Designing a minibinder against the phosphatase PrpC

The binder covered a mostly helical surface of the serine/threonine protein phosphatase PrpC, where an exposed methionine lay among small residues, bordered by charged side chains and loops. All structures and outcomes here came from structure prediction, not measurement, and real binding may differ.

Target sequence: MTLASVVLNVAALSDLGLKRAVNEDSVFAESPVFLVADGMGGHAAGDKASQAVVAAFAPLAGTRVSTAEIGAALARANEAVSTISAQHSRGAGSTVAAVALVEYEEVPHWLVFNVGDSRVYRHHGNELEQLTIDHSLGQELVDAGELRAEDLATFPQRNVITRAIGADDNMADSWLVPVVNGERLLICSDGLSGEVSDEGIRATLTMCGRPETAAAALVRRAKQAGGRDNISVVVVDVVSGGIAGGLQDSTDSRQSSSAVHTSTMLEGTTVPVRRRG

Starting binder sequence: SEEKEKILEILKKLKELVKEIDDEKRRKILERKLDRLEKYVEENEVSEEIRRRFRALLRVFEYWMEAYRKEGNRELDFLREDLENFEEFLRE

Co-folded model of the target and the binder:
């Protein structure tokens, strides 16, 4: 059926944290697009960069969007942030982590996408799964078989970001995932995931019935754990209009919740930007 | 009912975990909250969905108790908060 039948409850919070002087994160949470952008750069360039990411996607609010339109918005974001970067001696960049509500094969889907190390998680049935794969040195070495997963936490440069909006390497990864009734999506900057473990995130999302309560609890816990970075979260609950939850294929599946990797669907609309590497 | 009996067994396990807490003030607060949950279950119709929420609570509770054993009383403040949020969740 159509995207118009999907009913969502949404909350978004962005917090300076306890150690930073400026909040360089930005959030956007207006259907069909939900995103967090984590800005970087000196002299307030990072906050301009993350705001430019939001500005590139904001015109899509309240419209029916396709994967092509998301690709075009990513291209606009890259161009805008590249322009900001050229205007600052230390450059500028931003992450993005997002979901967009799209129709695929006549069924509502999330187009999940990221550039950088901000994340999208899915919480369903008391289980938490990260849907995105970090664009970080540690993660890329693990994916290449050059670092063991159990050694990632102690790898010194694990958090060096390897892709960013406005940088030379700015290619997004993306996935199509069916919209499932009763699921909760969490989109966050590393100010959350760097302070609160995945199990702490899962516990919080499980126990908070409303997205507003969950968002507030996550930010509070990140601050209590150290609050070393800006902390941004968007929580999206699917009330209805998706497929039925809890069905698992043991031998035969018609509507699995399995992700479909779609990074090539966005590639043709992005123009590489030659800035900092 | 069958659902009530399962939930009451879960609550019994939670109360036993709370006995491990040395800090009397924190222990008594958690005990009172568990007593309120028990009263809710005894006074209301409960569904399979409500039982699933209590099973999820047990898993979260065990996580925070493990964290408490390793890191101390601060982790119990997160457990108290999660229990408060769970109480609100049940009334929705």
């Amino acid at each position: 059926m159509t995207l118009a039948s999907v009913v969502l409850n949404v909350a978004a919070l962005s917090d300076l944290g306890l150690k930073r002087a400026v909040n360089e994160d930005s959030v956007f949470a207006e259907s069909p697009v939900f995103l967090v952008a984590d800005g970087m750069g000196g002299h307030a360039a990072g906050d301009k960069a993350s705001q430019a990411v939001v500005a590139a996607f904001a015109p899509l609010a309240g419209t029916r969007v396709s994967t092509a339109e998301i690709g075009a918005a990513l291209a606009r974001a890259n161009e805008a942030v590249s322009t900001i970067s050229a205007q600052h001696s230390r450059g500028a960049g931003s992450t993005v982590a997002a979901v967009a509500l799209v129709e695929y094969e006549e069924v509502p889907h999330w187009l999940v996408f990221n550039v950088g190390d901000s994340r999208v998680y899915r919480h369903h049935g008391n289980e938490l799964e990260q849907l995105t794969i970090d664009h970080s040195l540690g993660q890329e070495l693990v994916d290449a078989g050059e670092l063991r997963a159990e050694d990632l936490a102690t790898f010194p440069q694990r958090n060096v970001i390897t892709r960013a909006i406005g940088a030379d390497d700015n290619m997004a990864d993306s996935w199509l995932v069916p919209v499932v009734n009763g699921e909760r999506l969490l989109i966050c900057s590393d100010g959350l995931s760097g302070e609160v473990s995945d199990e702490g995130i899962r516990a919080t999302l499980t126990m908070c019935g409303r997205p507003e309560t969950a968002a507030a609890a996550l930010v509070r816990r990140a601050k209590q754990a150290g609050g070393r970075d800006n902390i941004s979260v968007v929580v999206v609950d699917v009330v209805s209009g998706g497929i039925a939850g809890g069905l698992q294929d043991s031998t035969d599946s018609r509507q699995s919740s399995s992700a479909v990797h779609t990074s090539t669907m966005l590639e043709g609309t992005t123009v590489p930007v030659r800035r900092r590497g | 009912s069958e659902e009530k009996e399962k939930i009451l067994e879960i609550l019994k396990k939670l109360k036993e975990l709370v006995k491990e807490i040395d800090d009397e003030k924190r222990r008594k607060i958690l005990e009172r909250k568990l007593d309120r949950l028990e009263k809710y279950v005894e006074e209301n119709e409960v569904s399979e969905e409500i039982r699933r929420r209590f099973r999820a609570l047990l898993r979260v509770f065990e996580y925070w108790m493990e964290a408490y054993r390793k890191e101390g009383n601060r982790e119990l403040d997160f457990l108290r908060e999660d229990l408060e949020n769970f109480e609100e969740f049940l009334r929705e």

The binder had 92 residues, so every residue numbered above 100 below belongs to the target. Its third helix lay across A203, T206 and M207, while its fourth ran from Q224 past M207 toward R210.

The first variant changed R to Q at position 74, D to E at position 82 and F to M at position 86, all in helix 4. R74 had hydrogen-bonded to the Q224 backbone, D82 had formed a salt bridge with R221, and both D82 and F86 had rested against M207. The variant was far inferior by the score, with no reliable pose. Changing two neighbors of M207 at once may have spoiled the fit around it.

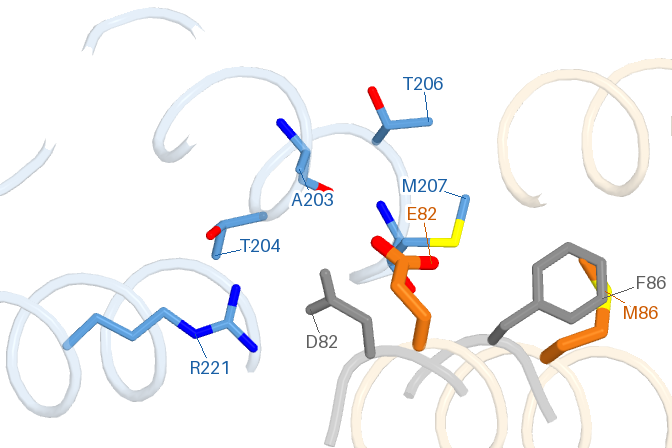
D to E at position 82 and F to M at position 86, overlaid on the earlier pose near M207 and R221, with old side chains gray, new ones orange and target residues blue. Here and below, any dashes link polar atoms that lie close in one sampled model; the text goes by what most predictions agree on, which may be fewer bonds.

Next came A to G at position 56 and R to I at position 80. A56, in helix 3, had leaned on N126, and R80 had no lasting target contact. This pair was superior by the score and became the running best. G56 only grazed N126, T206 and M207, and I80 stayed off the target. Removing a methyl group may have let the helix settle differently, though neither mutation was tested alone, and backbone hydrogen bonds to N126 and Q224 were lost.

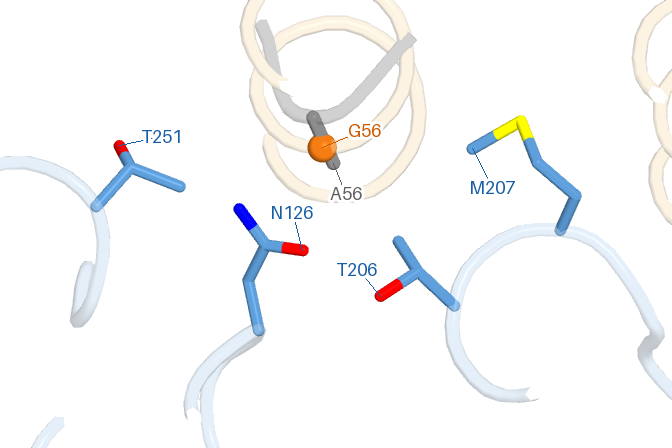
A to G at position 56, near N126, T206 and M207.

R to Y at position 59 was then paired with F to Y at position 78. R59 had formed a salt bridge with E127, close to the like-charged R202, and F78 had lain against R221, hydrogen-bonding to it through the backbone. By the score, the result was far inferior. No dependable pose emerged, possibly because tyrosine could not supply a positive partner for E127.

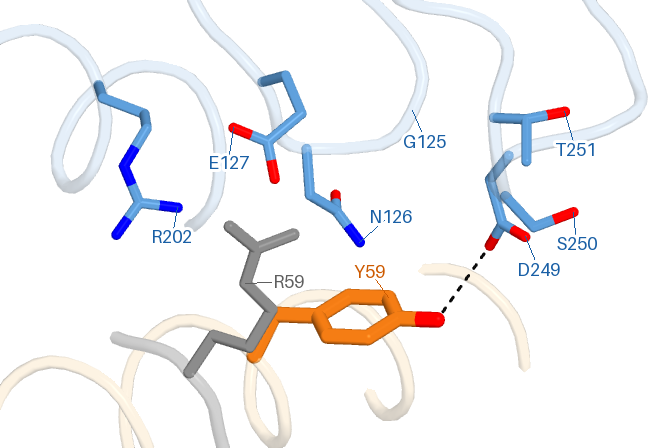
R to Y at position 59, near N126, E127 and R202.

Another variant carried E to Q at position 48, which had no regular target contact, and R to K at position 59, the partner of E127. It proved inferior by the score. K59 kept the salt bridge and Q48 brushed G246, so the contacts offered no clear explanation.

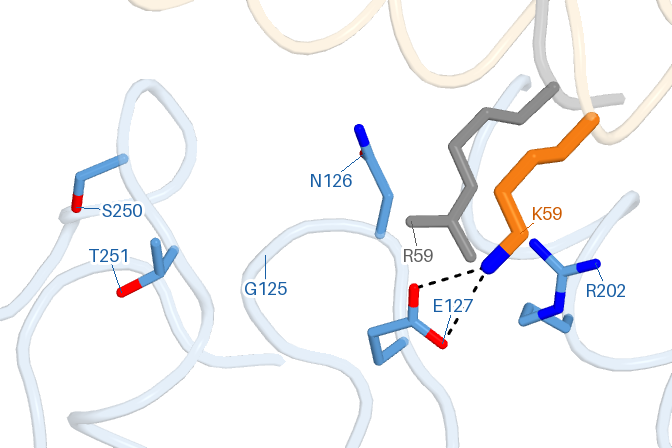
R to K at position 59, near E127 and R202.

K to I at position 33 and A to S at position 67, both without steady target contacts, were combined with F to Y at position 78, beside R221. The score rated this variant superior, and all three mutations were carried forward. Y78 touched R221 just as phenylalanine had, and the other two stayed off the target, leaving the gain unexplained. Tyrosine was evidently tolerated here, which pointed to position 59 as the trouble in the earlier double-tyrosine variant.

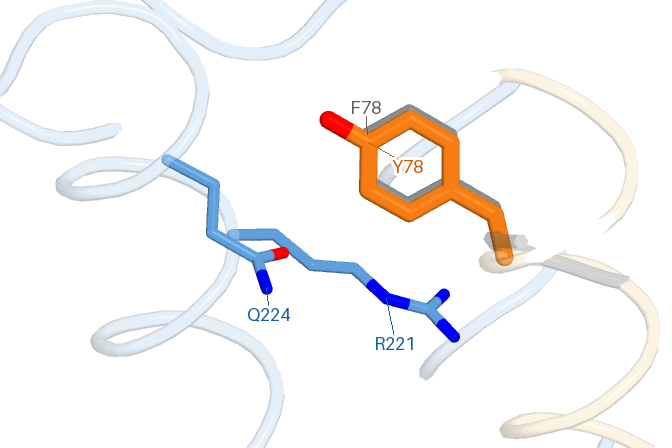
F to Y at position 78, with R221 and Q224.

The next mutations were L to A at position 14, in helix 1, and R to K at position 69, in helix 3. Neither old residue had consistently touched the target. The variant came out superior by the score and took over as the running best. The new residues made no steady contact either, but binder W64 now met A203, and binder R53 hydrogen-bonded to the T206 backbone while approaching R184. The benefit was probably indirect, perhaps a small shift in the helices.

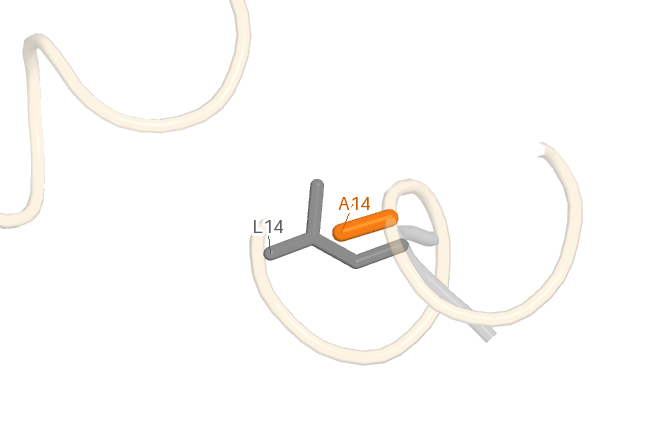
L to A at position 14, with no target residue close enough to be drawn.

Helix 4 then received Y to K at position 78, D to Q at position 82 and F to I at position 89. In the running best, Y78 lay against R221 and Q224 and hydrogen-bonded to both, D82 contacted M207 and R221, and F89 covered G209. This combination was far inferior by the score and could not be placed with confidence. Adding a positive charge and removing a negative one beside R221 plausibly created repulsion.

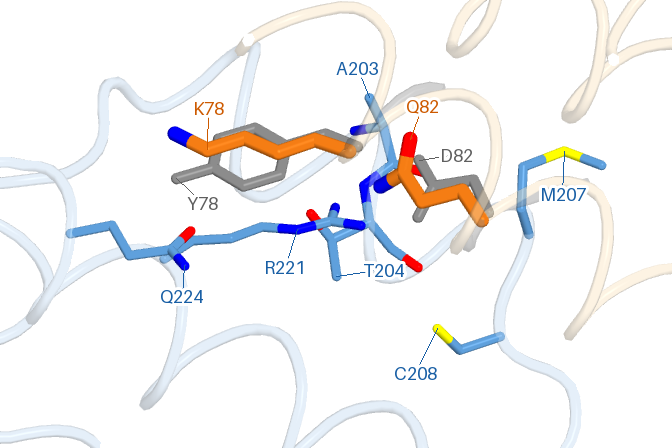
Y to K at position 78 and D to Q at position 82, overlaid on the earlier pose near M207, R221 and Q224.

A further variant changed R to H at position 53, Y to W at position 78 and E to S at position 81. R53 had bonded to the T206 backbone, Y78 to R221 and Q224, and E81 had formed salt bridges with R220 and R221. The score judged it inferior. H53 kept the T206 bond, but W78 packed without hydrogen bonds and S81 only hydrogen-bonded to R220. The weaker polar network around the two arginines was a likely cost.

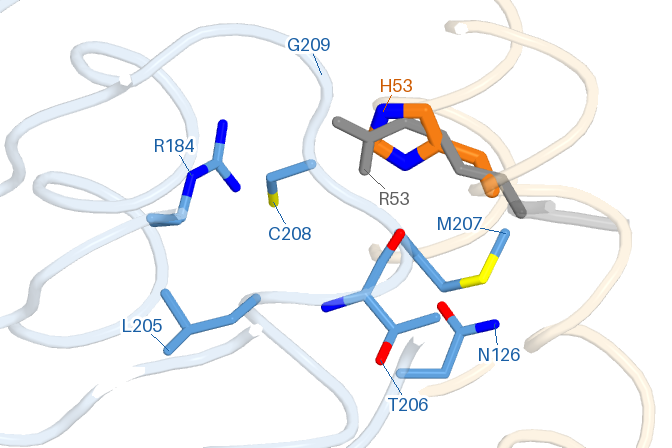
R to H at position 53, near R184 and T206.

R to K at position 59 returned alongside V to L at position 60 and D to Y at position 82. R59 now bridged to both E127 and E199, V60 nestled against A203, T206 and M207, and D82 paired with R221. The outcome was far inferior by the score, without a trustworthy pose. Since K59 had kept a pose before, crowding around M207 or the lost acid seemed the likelier cause.

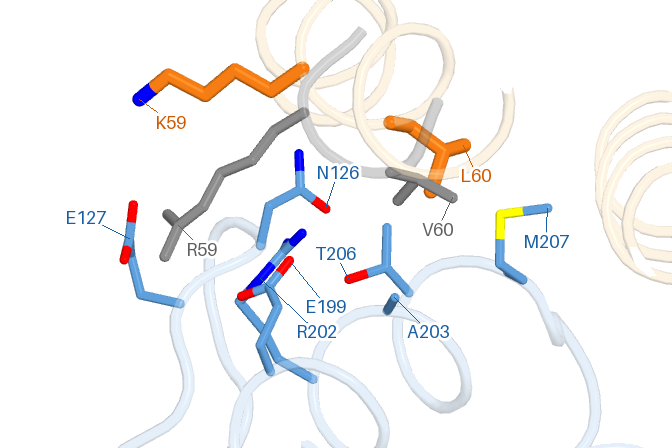
R to K at position 59 and V to L at position 60, near E127, E199, A203, T206 and M207.

R to Y at position 59 was next combined with F to Q at position 89, replacing the partner of E127 and E199 and the ring over G209. Far inferior by the score, this variant also lacked a convincing pose. Both variants with Y59 had now behaved this way, consistent with a need for positive charge there, although Q89 may have contributed.

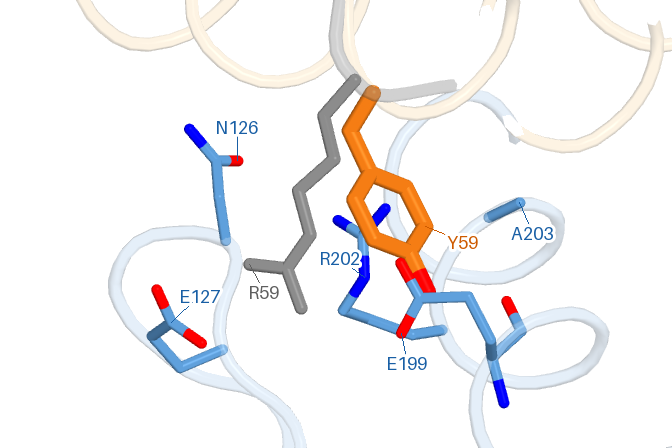
R to Y at position 59, overlaid on the earlier pose near E127, E199 and R202.

Helix 3 then took G to I at position 56, Y to H at position 63 and S to A at position 67. G56 had skimmed N126 and T206, Y63 had hydrogen-bonded to S197 while lying over E199 and G200, and S67 had no steady contact. The score placed the variant far inferior, and its pose was uncertain. Isoleucine may have been too bulky at position 56, or histidine too short to reach S197.

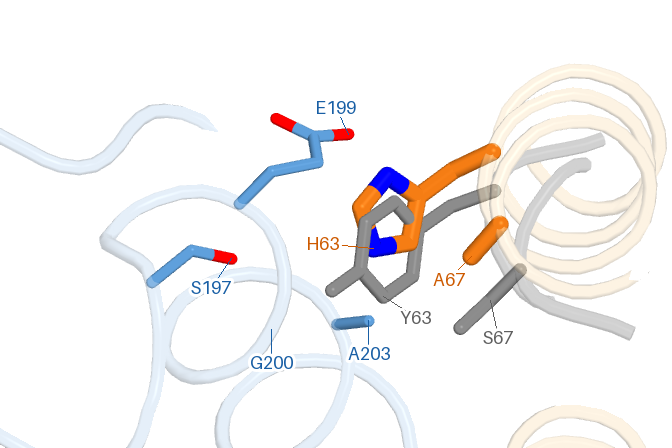
Y to H at position 63 and S to A at position 67, near S197, E199 and G200.

R to Q at position 53 came with K to R at position 69. R53 had bonded to the T206 backbone near the like-charged R184, while K69 sat off the target. This variant was inferior by the score. Q53 kept the bond and removed the apparent repulsion, so the contacts did not explain the decline. Undoing the earlier mutation at position 69 may have mattered.

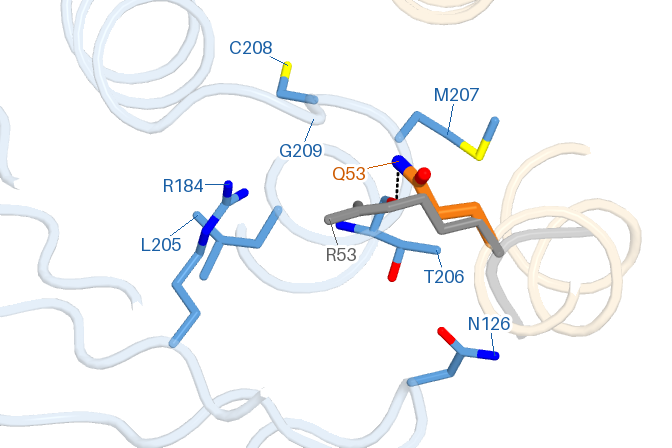
R to Q at position 53, near R184 and T206.

The following variant had E to K at position 48, Y to F at position 78 and F to N at position 89. E48 had just reached L247, Y78 had engaged R221 and Q224, and F89 had covered G209. It was far inferior by the score. F78 lost the Q224 hydrogen bond, K48 made no steady contact, and binder R53 and W64 lost theirs. N89 still touched G209, but a small amide probably covered it less well than a flat ring.

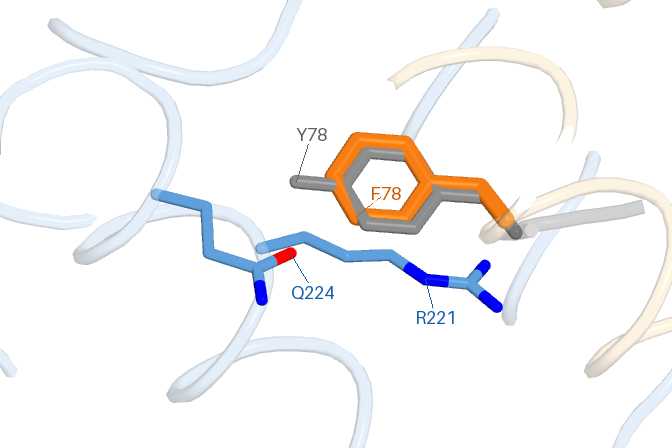
Y to F at position 78, with R221 and Q224.

L to N at position 57 was tried with E to S at position 92. L57 had pressed against M207, and the terminal E92 had formed a salt bridge with R210. On the score, the pair was far inferior. N57 still met M207, but binder F86 lost that contact as L83 gained it, and S92 hardly reached R210. A polar group beside the methionine and the missing salt bridge could each have hurt.

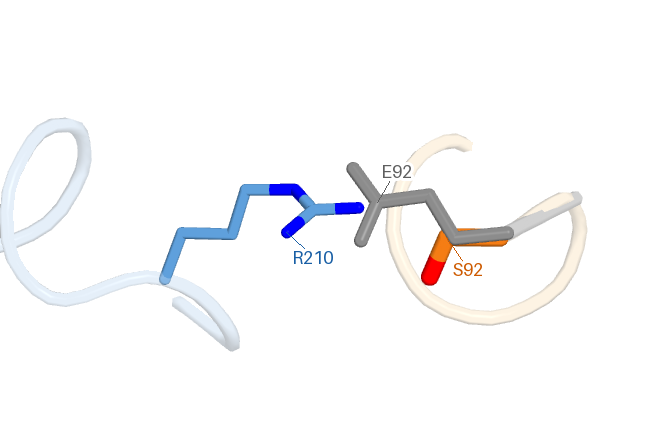
E to S at position 92, with R210.

R to N at position 59 was paired with R to N at position 74, replacing the partner of E127 and E199 and the residue bonded to the Q224 backbone. The variant scored as far inferior. N59 only grazed R202 and N74 had no lasting contact, suggesting that asparagine lacked the reach or charge for either role.

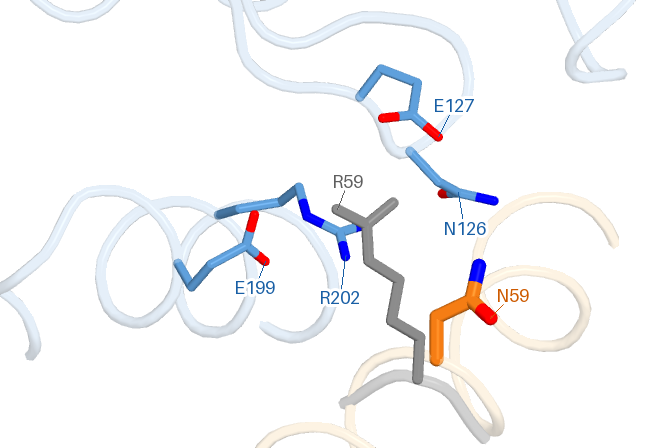
R to N at position 59, near E127, E199 and R202.

The best design overall was the variant that introduced A14 and K69, which also carried I33, G56, S67, Y78 and I80. It was far superior to the start by the score, with a confidently predicted interface, although five of its seven mutations made no steady target contact.

Final binder sequence: SEEKEKILEILKKAKELVKEIDDEKRRKILERILDRLEKYVEENEVSEEIRRRFRGLLRVFEYWMESYKKEGNRELDYLIEDLENFEEFLRE

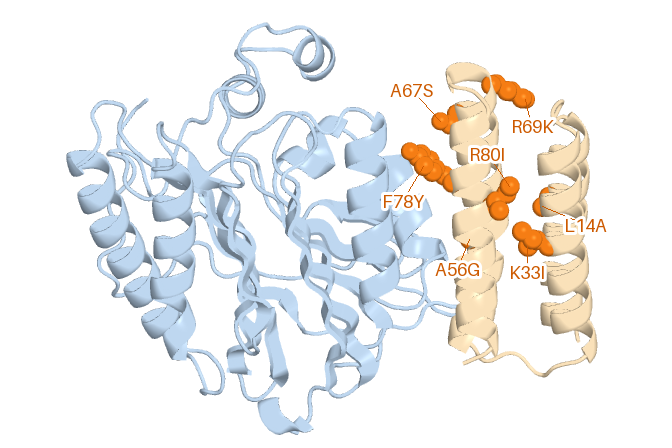
The final complex, with the target pale blue, the binder pale orange and side chains that differ from the start as orange spheres.

The predictions favored a nonpolar cradle for target M207, built from binder L57, V60 and F86, with W64 against A203 and glycine at the close approach of position 56. Around it they favored complementary charges: R59 for E127 and E199, E81 and D82 for R220 and R221, and E92 for R210. Aromatic rings suited the flanks, with Y63 reaching S197, Y78 lying along R221 and Q224, and F89 covering G209, while R53 and R74 bonded to the target backbone.

Because mutations always came in groups, these preferences remained inferences. The predictions argued against neutral residues at position 59, removing the acids that faced target arginines, adding bulk at positions 56 and 60, placing a polar residue at position 57, and giving up the ring at position 89.